# Designing a minibinder for an HTH cro/C1-type domain-containing protein

The target is an HTH cro/C1-type domain-containing protein from Hyphomicrobiales.

Target sequence: MRECMSGRKSNARSGEAPHPVDVIAGRNLHIARTLAGYTQQRLADEVGLTFQQIQKYENAKSRMSISRAWQFSQLLGISFSAFVEGADDKPIDWAMSGPEFNEWLSLYVRARKTDQLPEITAVASRIVKLCEPDPEHSQCR

Starting binder sequence: SQRERNRRPFGLIMEFLTRMARTNPKAKEILEFGEQLTEKQQAKFLQVGLDNDGITIAQFKRMVLQ

Modelled complex:
Amino acid sequence: MRECMSGRKSNARSGEAPHPVDVIAGRNLHIARTLAGYTQQRLADEVGLTFQQIQKYENAKSRMSISRAWQFSQLLGISFSAFVEGADDKPIDWAMSGPEFNEWLSLYVRARKTDQLPEITAVASRIVKLCEPDPEHSQCR
Amino acid sequence: SQRERNRRPFGLIMEFLTRMARTNPKAKEILEFGEQLTEKQQAKFLQVGLDNDGITIAQFKRMVLQ
Repeated sequence: MRECMSGRKSNARSGEAPHPVDVIAGRNLHIARTLAGYTQQRLADEVGLTFQQIQKYENAKSRMSISRAWQFSQLLGISFSAFVEGADDKPIDWAMSGPEFNEWLSLYVRARKTDQLPEITAVASRIVKLCEPDPEHSQCR
Repeated sequence: SQRERNRRPFGLIMEFLTRMARTNPKAKEILEFGEQLTEKQQAKFLQVGLDNDGITIAQFKRMVLQ
């Protein structure tokens, strides 16, 4: 696609296109909030915002200030740098919004509600090992 | 010692297996095995994996059914 008209133009009215880092930060906020067991409404209540403002952050319709992101990191128990994870050194290359990802995220959140997440994780890890084709570690039965 | 706390974790593990079984025949085998277990055997299902590394599915099944 080409710019038909050169020149800067007074057409800068839509400086609202989301920067890729703001998209990443919104996705990481969504993940962190869901992992912490917060609804958008509950997170909004704790920081004095509306749930629509939380939704805007998560969808990159509004930019998070640094102080707001810090506040979220403290409430959600994550490092502040988690919001920009994938922006500098390596992008997140797995889809963070696909139906399969959401199914796994939901399952993880439900496991956390049992207060037995370490036990569930250990069993799941064992099941994965049982399902691997790993002959050098367990060849001959 | 995980006997009375096993009901909800077992159900979540079976959901995990259900998702794996979509593409993994070994997971399907373990899923079908788990669907037939009594509550006592379900507790054993959860415990055996923690204590033994490097076992086969056949060995796992035998240990759960003891």

All structures and binding outcomes here are computed predictions, not measurements.

## Helix 1 and its neighbours

The first design makes two substitutions in binder helix 1, L12→F and R19→I, and the modelled interaction gets stronger. L12 lies against target residues L107, R110 and A111; the larger phenylalanine keeps these and also reaches T114 and I120. I19 gives up arginine's salt bridge to target E103 but rests against both E103 and W104. Fuller nonpolar packing plausibly outweighs the lost charge pair, although neither substitution can be credited alone. This design becomes the incumbent, the best so far and the base for further substitutions.

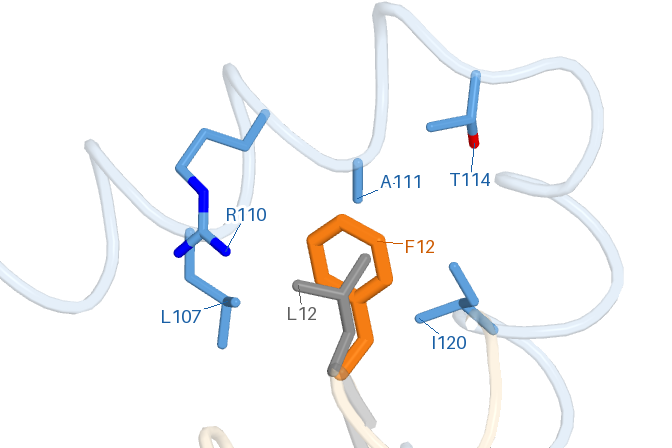
L12→F beside target L107, R110, A111, T114 and I120, with the old side chain gray, the new one orange and target residues blue. Here and below, any dashes link polar atoms that lie close in one sampled model; the text counts only contacts that most of the models share.

Pairing R8→Q with I19→V gives a predicted loss. Binder R8 hydrogen-bonds to target Q116, which the shorter glutamine only grazes. Valine keeps isoleucine's partners, target E103 and W104, with one carbon fewer to bury. Either the missing hydrogen bond or the thinner packing could be responsible.

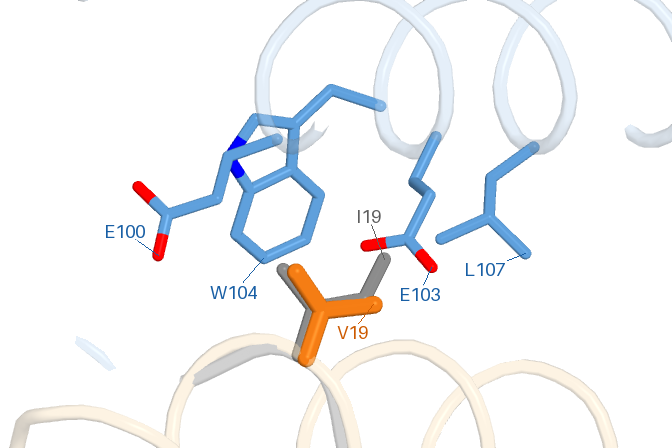
I19→V with target E100, E103, W104 and L107.

With I19→A and, in helix 2, A27→Y, the modelled interaction weakens. Alanine at 19 no longer reaches target W104. Tyrosine extends a marginal contact with target C131 across I127, V128 and C131, but binder M20 loses V128 and C131, and binder F16 loses V128. The ring seems to compete for a surface that is already covered.

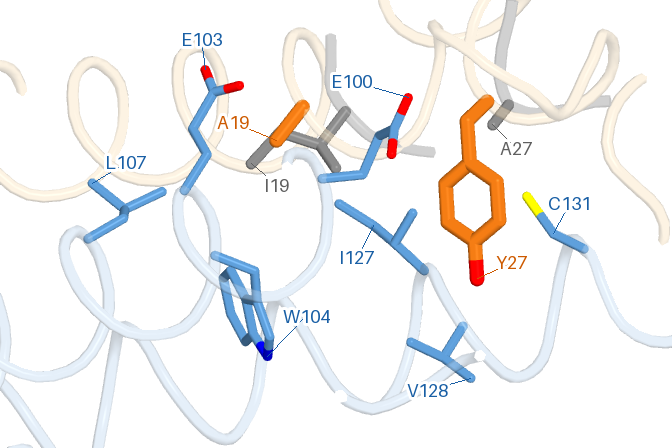
I19→A and A27→Y with target E103, W104, I127, V128 and C131.

Combining I19→V with the loop substitution L50→F brings a predicted loss. Valine again retains target E103 and W104. Binder L50 touches target A122 and V123, whereas phenylalanine holds only A122, so a larger side chain need not cover more. Both valine designs fall short, which hints that isoleucine's extra carbon is useful.

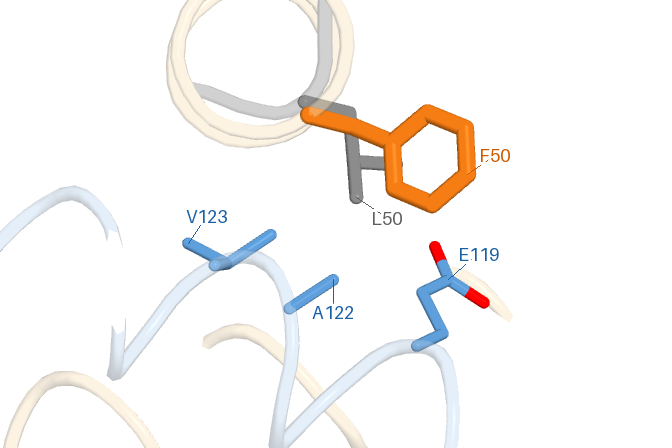
L50→F near target E119, A122 and V123.

The next design carries R7→E and F16→M, both in helix 1, and yields a predicted gain. Position 7 has no lasting target contact in either form, and methionine meets the same target residues as phenylalanine: W104, A124, I127 and V128. Elsewhere, binder R8 picks up target T114 and binder F60 picks up I127, while other contacts lapse. A flexible chain may fit better than a rigid ring, but the contacts offer no clear explanation. Both substitutions enter the incumbent.

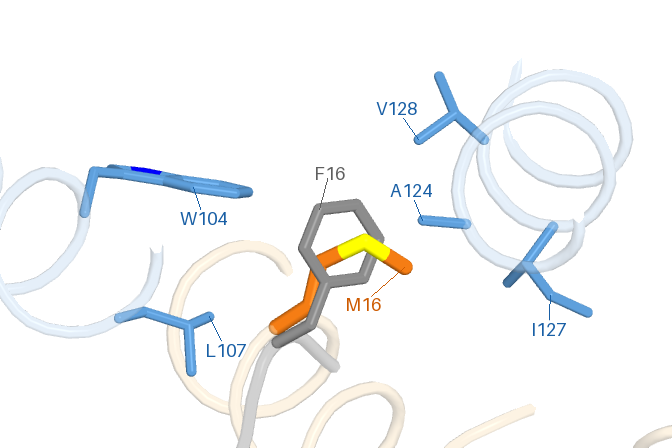
F16→M among target W104, L107, A124, I127 and V128.

M20→V in helix 1 and I30→A in helix 2 together weaken the modelled interaction. Methionine spans target W104, V128 and C131, while valine reaches only W104. Alanine gives up isoleucine's contact with target L130. Shortening both side chains probably leaves too much of this nonpolar surface uncovered.

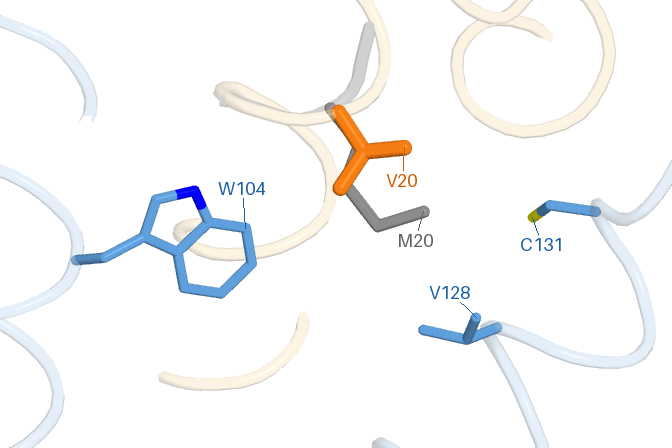
M20→V with target W104, V128 and C131.

When L17→F in helix 1 accompanies L46→K in helix 3, the predicted loss is large. Phenylalanine adds target V128 and C131 to leucine's contact with I127. Lysine settles against target V123, which L46 only brushes, and forms a salt bridge with E119. However, binder R5 loses its salt bridge to target D115 and its backbone hydrogen bond to Q116, and binder R8 leaves T114. The local additions may come at the price of unseating the start of helix 1.

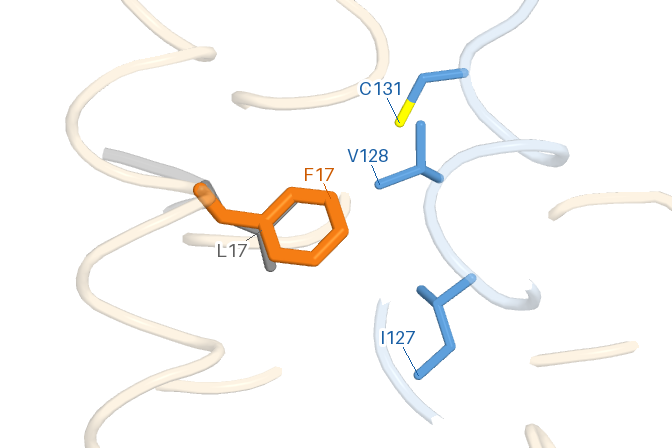
L17→F beside target I127, V128 and C131.

Introducing E15→F and I19→R into helix 1 makes the modelled interaction much weaker. Phenylalanine keeps glutamate's contact with target L107 but cannot replace its salt bridge to R110. R19 pairs with target E103 again, yet loses isoleucine's packing against E100 and W104. Binder R22 meanwhile loses its own bridge to E103, so the new charge pair appears merely to replace an existing one.

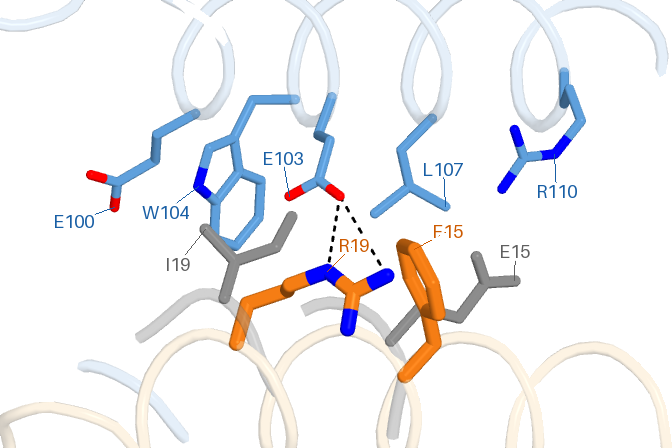
E15→F and I19→R with target E100, E103, W104, L107 and R110.

## The loop after helix 3 and the start of helix 1

P9→A in helix 1, together with L50→W in the loop, produces a predicted gain. Alanine only skims target Q116 and I120, where proline sits closely. Tryptophan trades leucine's packing partners, target A122 and V123, for R126 and L130. The loop's other contacts rearrange: binder L46 and V48 now make backbone hydrogen bonds to target R126 in place of residues 50 and 52, and binder D53 loses its salt bridge to target K129. A broad indole ring suits both arginine and leucine as neighbours, and alanine generally suits a helix better than proline, so either substitution may help. This design is the new incumbent.

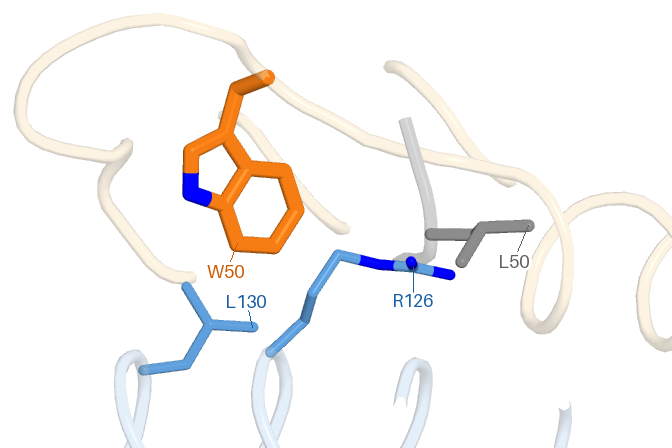
L50→W with target R126 and L130, the old binder laid onto the new pose.

A design with R5→F and E15→D, both in helix 1, shows a large predicted loss. Phenylalanine lies against target Q116, E119 and I120 but lacks arginine's salt bridge to D115 and backbone hydrogen bond to Q116. Aspartate preserves the bridge to target R110 while losing L107. Binder F12 also comes away from target R110 and T114, suggesting that the disturbance spreads along the helix.

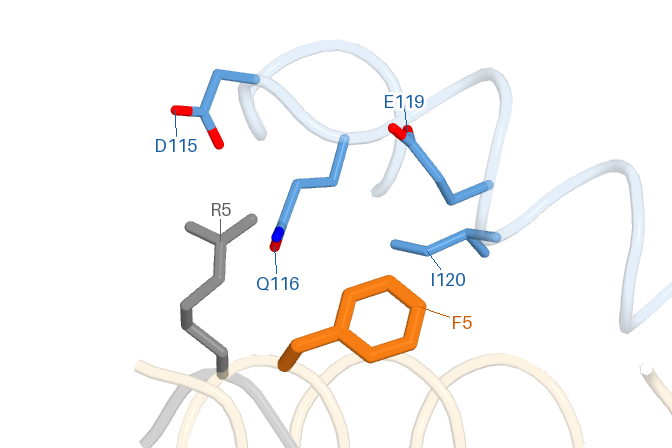
R5→F near target D115, Q116, E119 and I120.

The modelled interaction becomes much weaker with R5→E and A27→F. Glutamate keeps the contacts with target Q116, but puts a negative charge beside D115, probably turning attraction into repulsion. Phenylalanine at 27 covers target V128 and C131, which alanine hardly engages, and binder M20 loses both. This echoes the apparent competition from tyrosine at the same position.

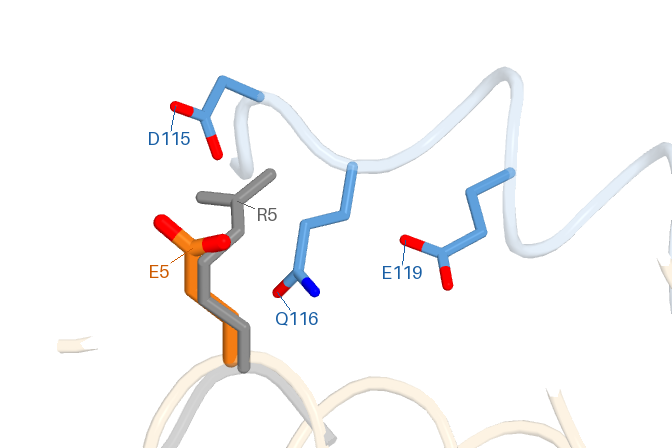
R5→E beside target D115, Q116 and E119.

R5→H with M16→L results in a predicted loss. Histidine retains the backbone hydrogen bond to target Q116 and adds hydrogen bonds to Q116 and E119, but the D115 salt bridge is gone. Leucine keeps methionine's contacts with target W104 and A124 while exchanging I127 for L107. The new hydrogen bonds may be a poor substitute for a charge pair, or branched leucine may fit less well than methionine.

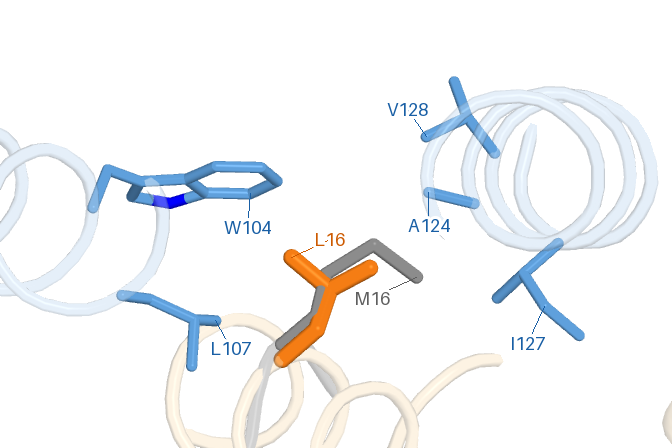
M16→L among target W104, L107, A124, I127 and V128.

R5→F returns alongside the loop substitution I55→L, and the predicted loss is large. Either residue at 55 makes only glancing contact with target L130. Phenylalanine again sacrifices the polar links to target D115 and Q116, and binder F12 again loses R110 and T114. Seeing the same pattern with a different companion substitution points to position 5 as the likely cause.

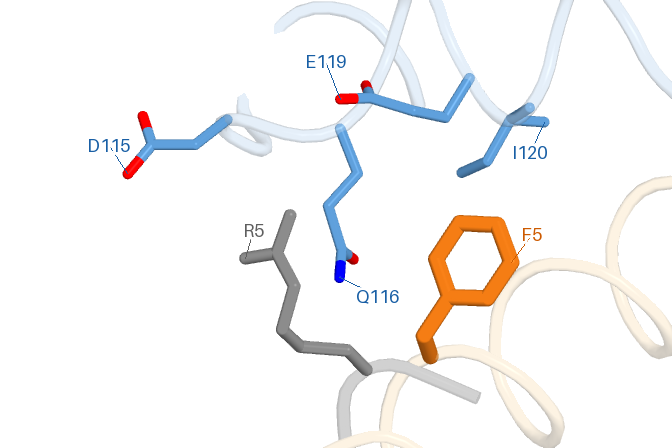
R5→F with target D115, Q116, E119 and I120.

Within the loop, G49→L and W50→L leave the modelled interaction essentially unchanged. Where glycine scarcely meets the target, L49 lies against V123, R126 and I127. Position 50 shifts its packing from target R126 and L130 to E119 and V123. Both leucines make backbone hydrogen bonds to R126, as those from binder L46 and V48 disappear. The loop seems to have comparable ways of covering this surface, and the incumbent keeps G49 and W50.

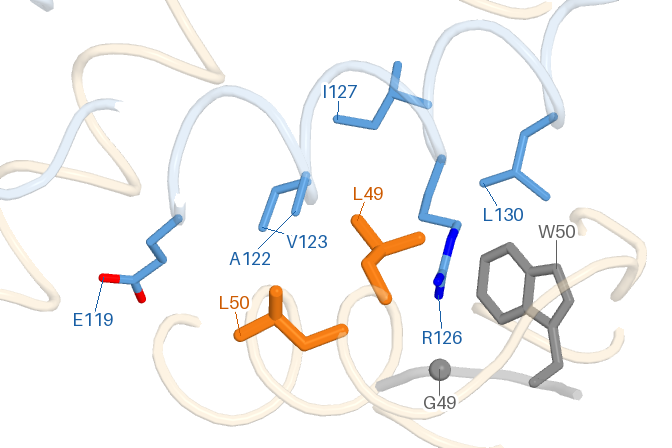
G49→L and W50→L with target E119, V123, R126, I127 and L130, the old binder laid onto the new pose.

## Along the contact face of helix 1

Substituting R8→H and F12→D weakens the modelled interaction greatly. Histidine loses arginine's contact with target T114 and its hydrogen bond to Q116. Aspartate forms a salt bridge with target R110 and still touches L107 and I120, but no longer covers A111 or T114. Placing a charge among nonpolar residues means stripping water from it, a cost the salt bridge may not repay.

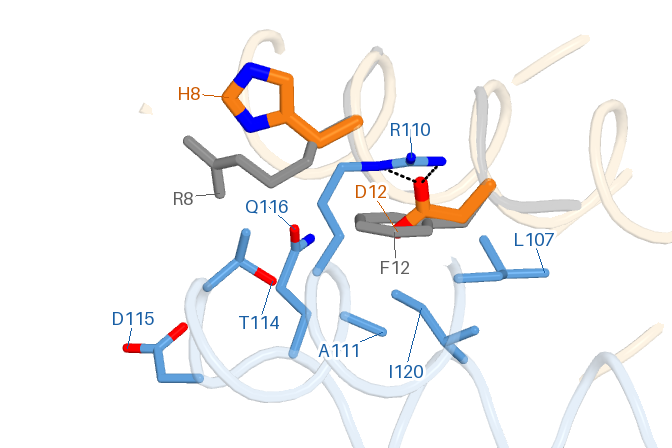
R8→H and F12→D with target L107, R110, A111, T114, Q116 and I120.

F12→S, paired with L46→W in helix 3, gives a large predicted loss. Of phenylalanine's target partners, serine retains only I120. Tryptophan at 46 keeps target V123 and adds E119 and I120, but the backbone hydrogen bonds from binder positions 46 and 48 to R126 vanish, as do the contacts of binder R8. Both designs with a small polar residue at 12 fare poorly, consistent with a need for nonpolar bulk there.

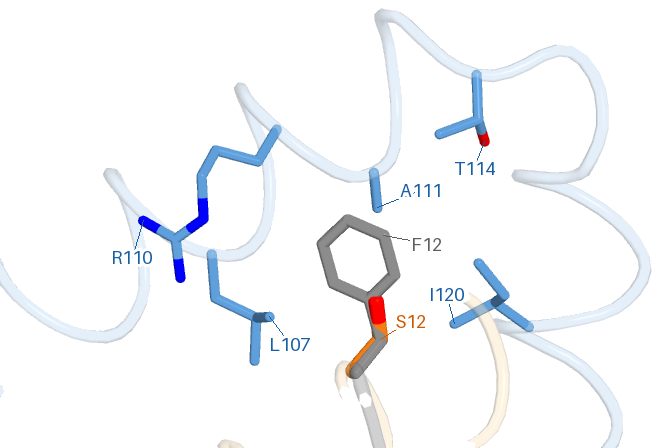
F12→S beside target L107, R110, A111, T114 and I120.

With R5→W and I19→L, the modelled interaction is much weaker. Leucine keeps isoleucine's contacts with target E103 and W104. Tryptophan rests against target Q116 and E119 without arginine's salt bridge or backbone hydrogen bond, and binder F12 once more loses target R110 and T114. The resemblance to the R5→F designs implicates position 5, though leucine may contribute.

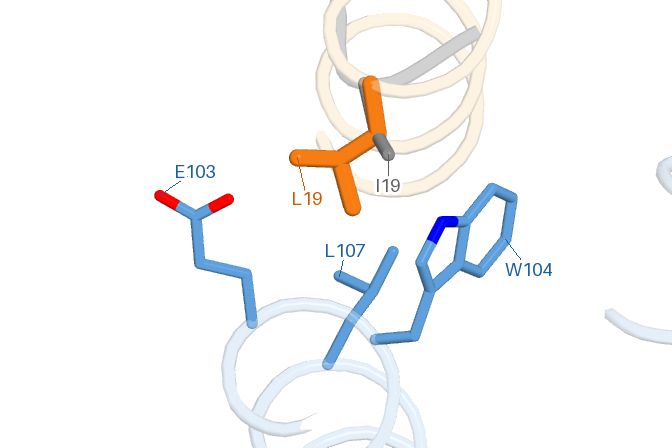
I19→L with target E103, W104 and L107.

## The interface as a whole

The best design overall is the incumbent carrying R7→E, P9→A, L12→F, F16→M, R19→I and L50→W. It represents a large predicted gain over the starting binder, and its interface is modelled with confidence.

Final binder sequence: SQRERNERAFGFIMEMLTIMARTNPKAKEILEFGEQLTEKQQAKFLQVGWDNDGITIAQFKRMVLQ

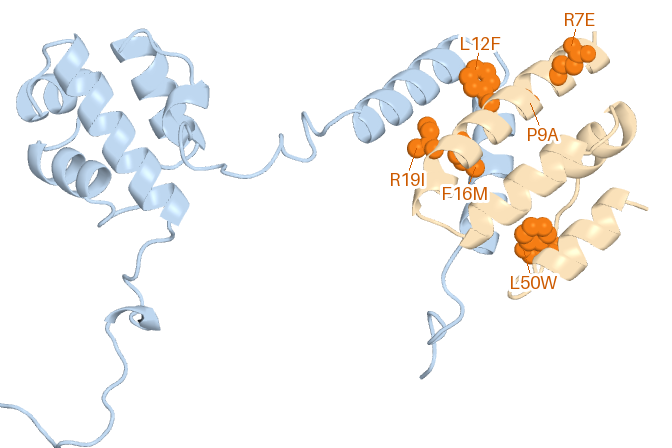
The whole final complex, with the target pale blue, the binder pale orange and side chains that differ from the start as orange spheres.

The predictions favor a binder whose first helix presents a well-fitted nonpolar face, although paired substitutions make each positional preference an inference. Binder position 12 suits a large hydrophobic side chain such as phenylalanine, spanning target L107, A111 and I120. Flexible methionines at 16 and 20 cover the target surface formed by W104, A124, I127, V128 and C131, and isoleucine at 19 lies against W104.

Around this face, the predictions favor complementary polar groups: arginine at binder position 5 for target D115 and Q116, arginine at 8 for T114 and Q116, and glutamate at 15 for R110. The binder loop does well with backbone hydrogen bonds to target R126 and hydrophobic cover nearby, from either W50 or leucines at 49 and 50, while binder I30 covers target L130.

The changes to avoid in the binder are aromatic or acidic residues at 5, small polar residues at 12, shorter side chains at 19, 20 and 30, and aromatic rings at 27 that compete with M20. Added bulk or charge at 17 and 46 also accompanies predicted losses, so any new contact needs to be weighed against the contacts it displaces.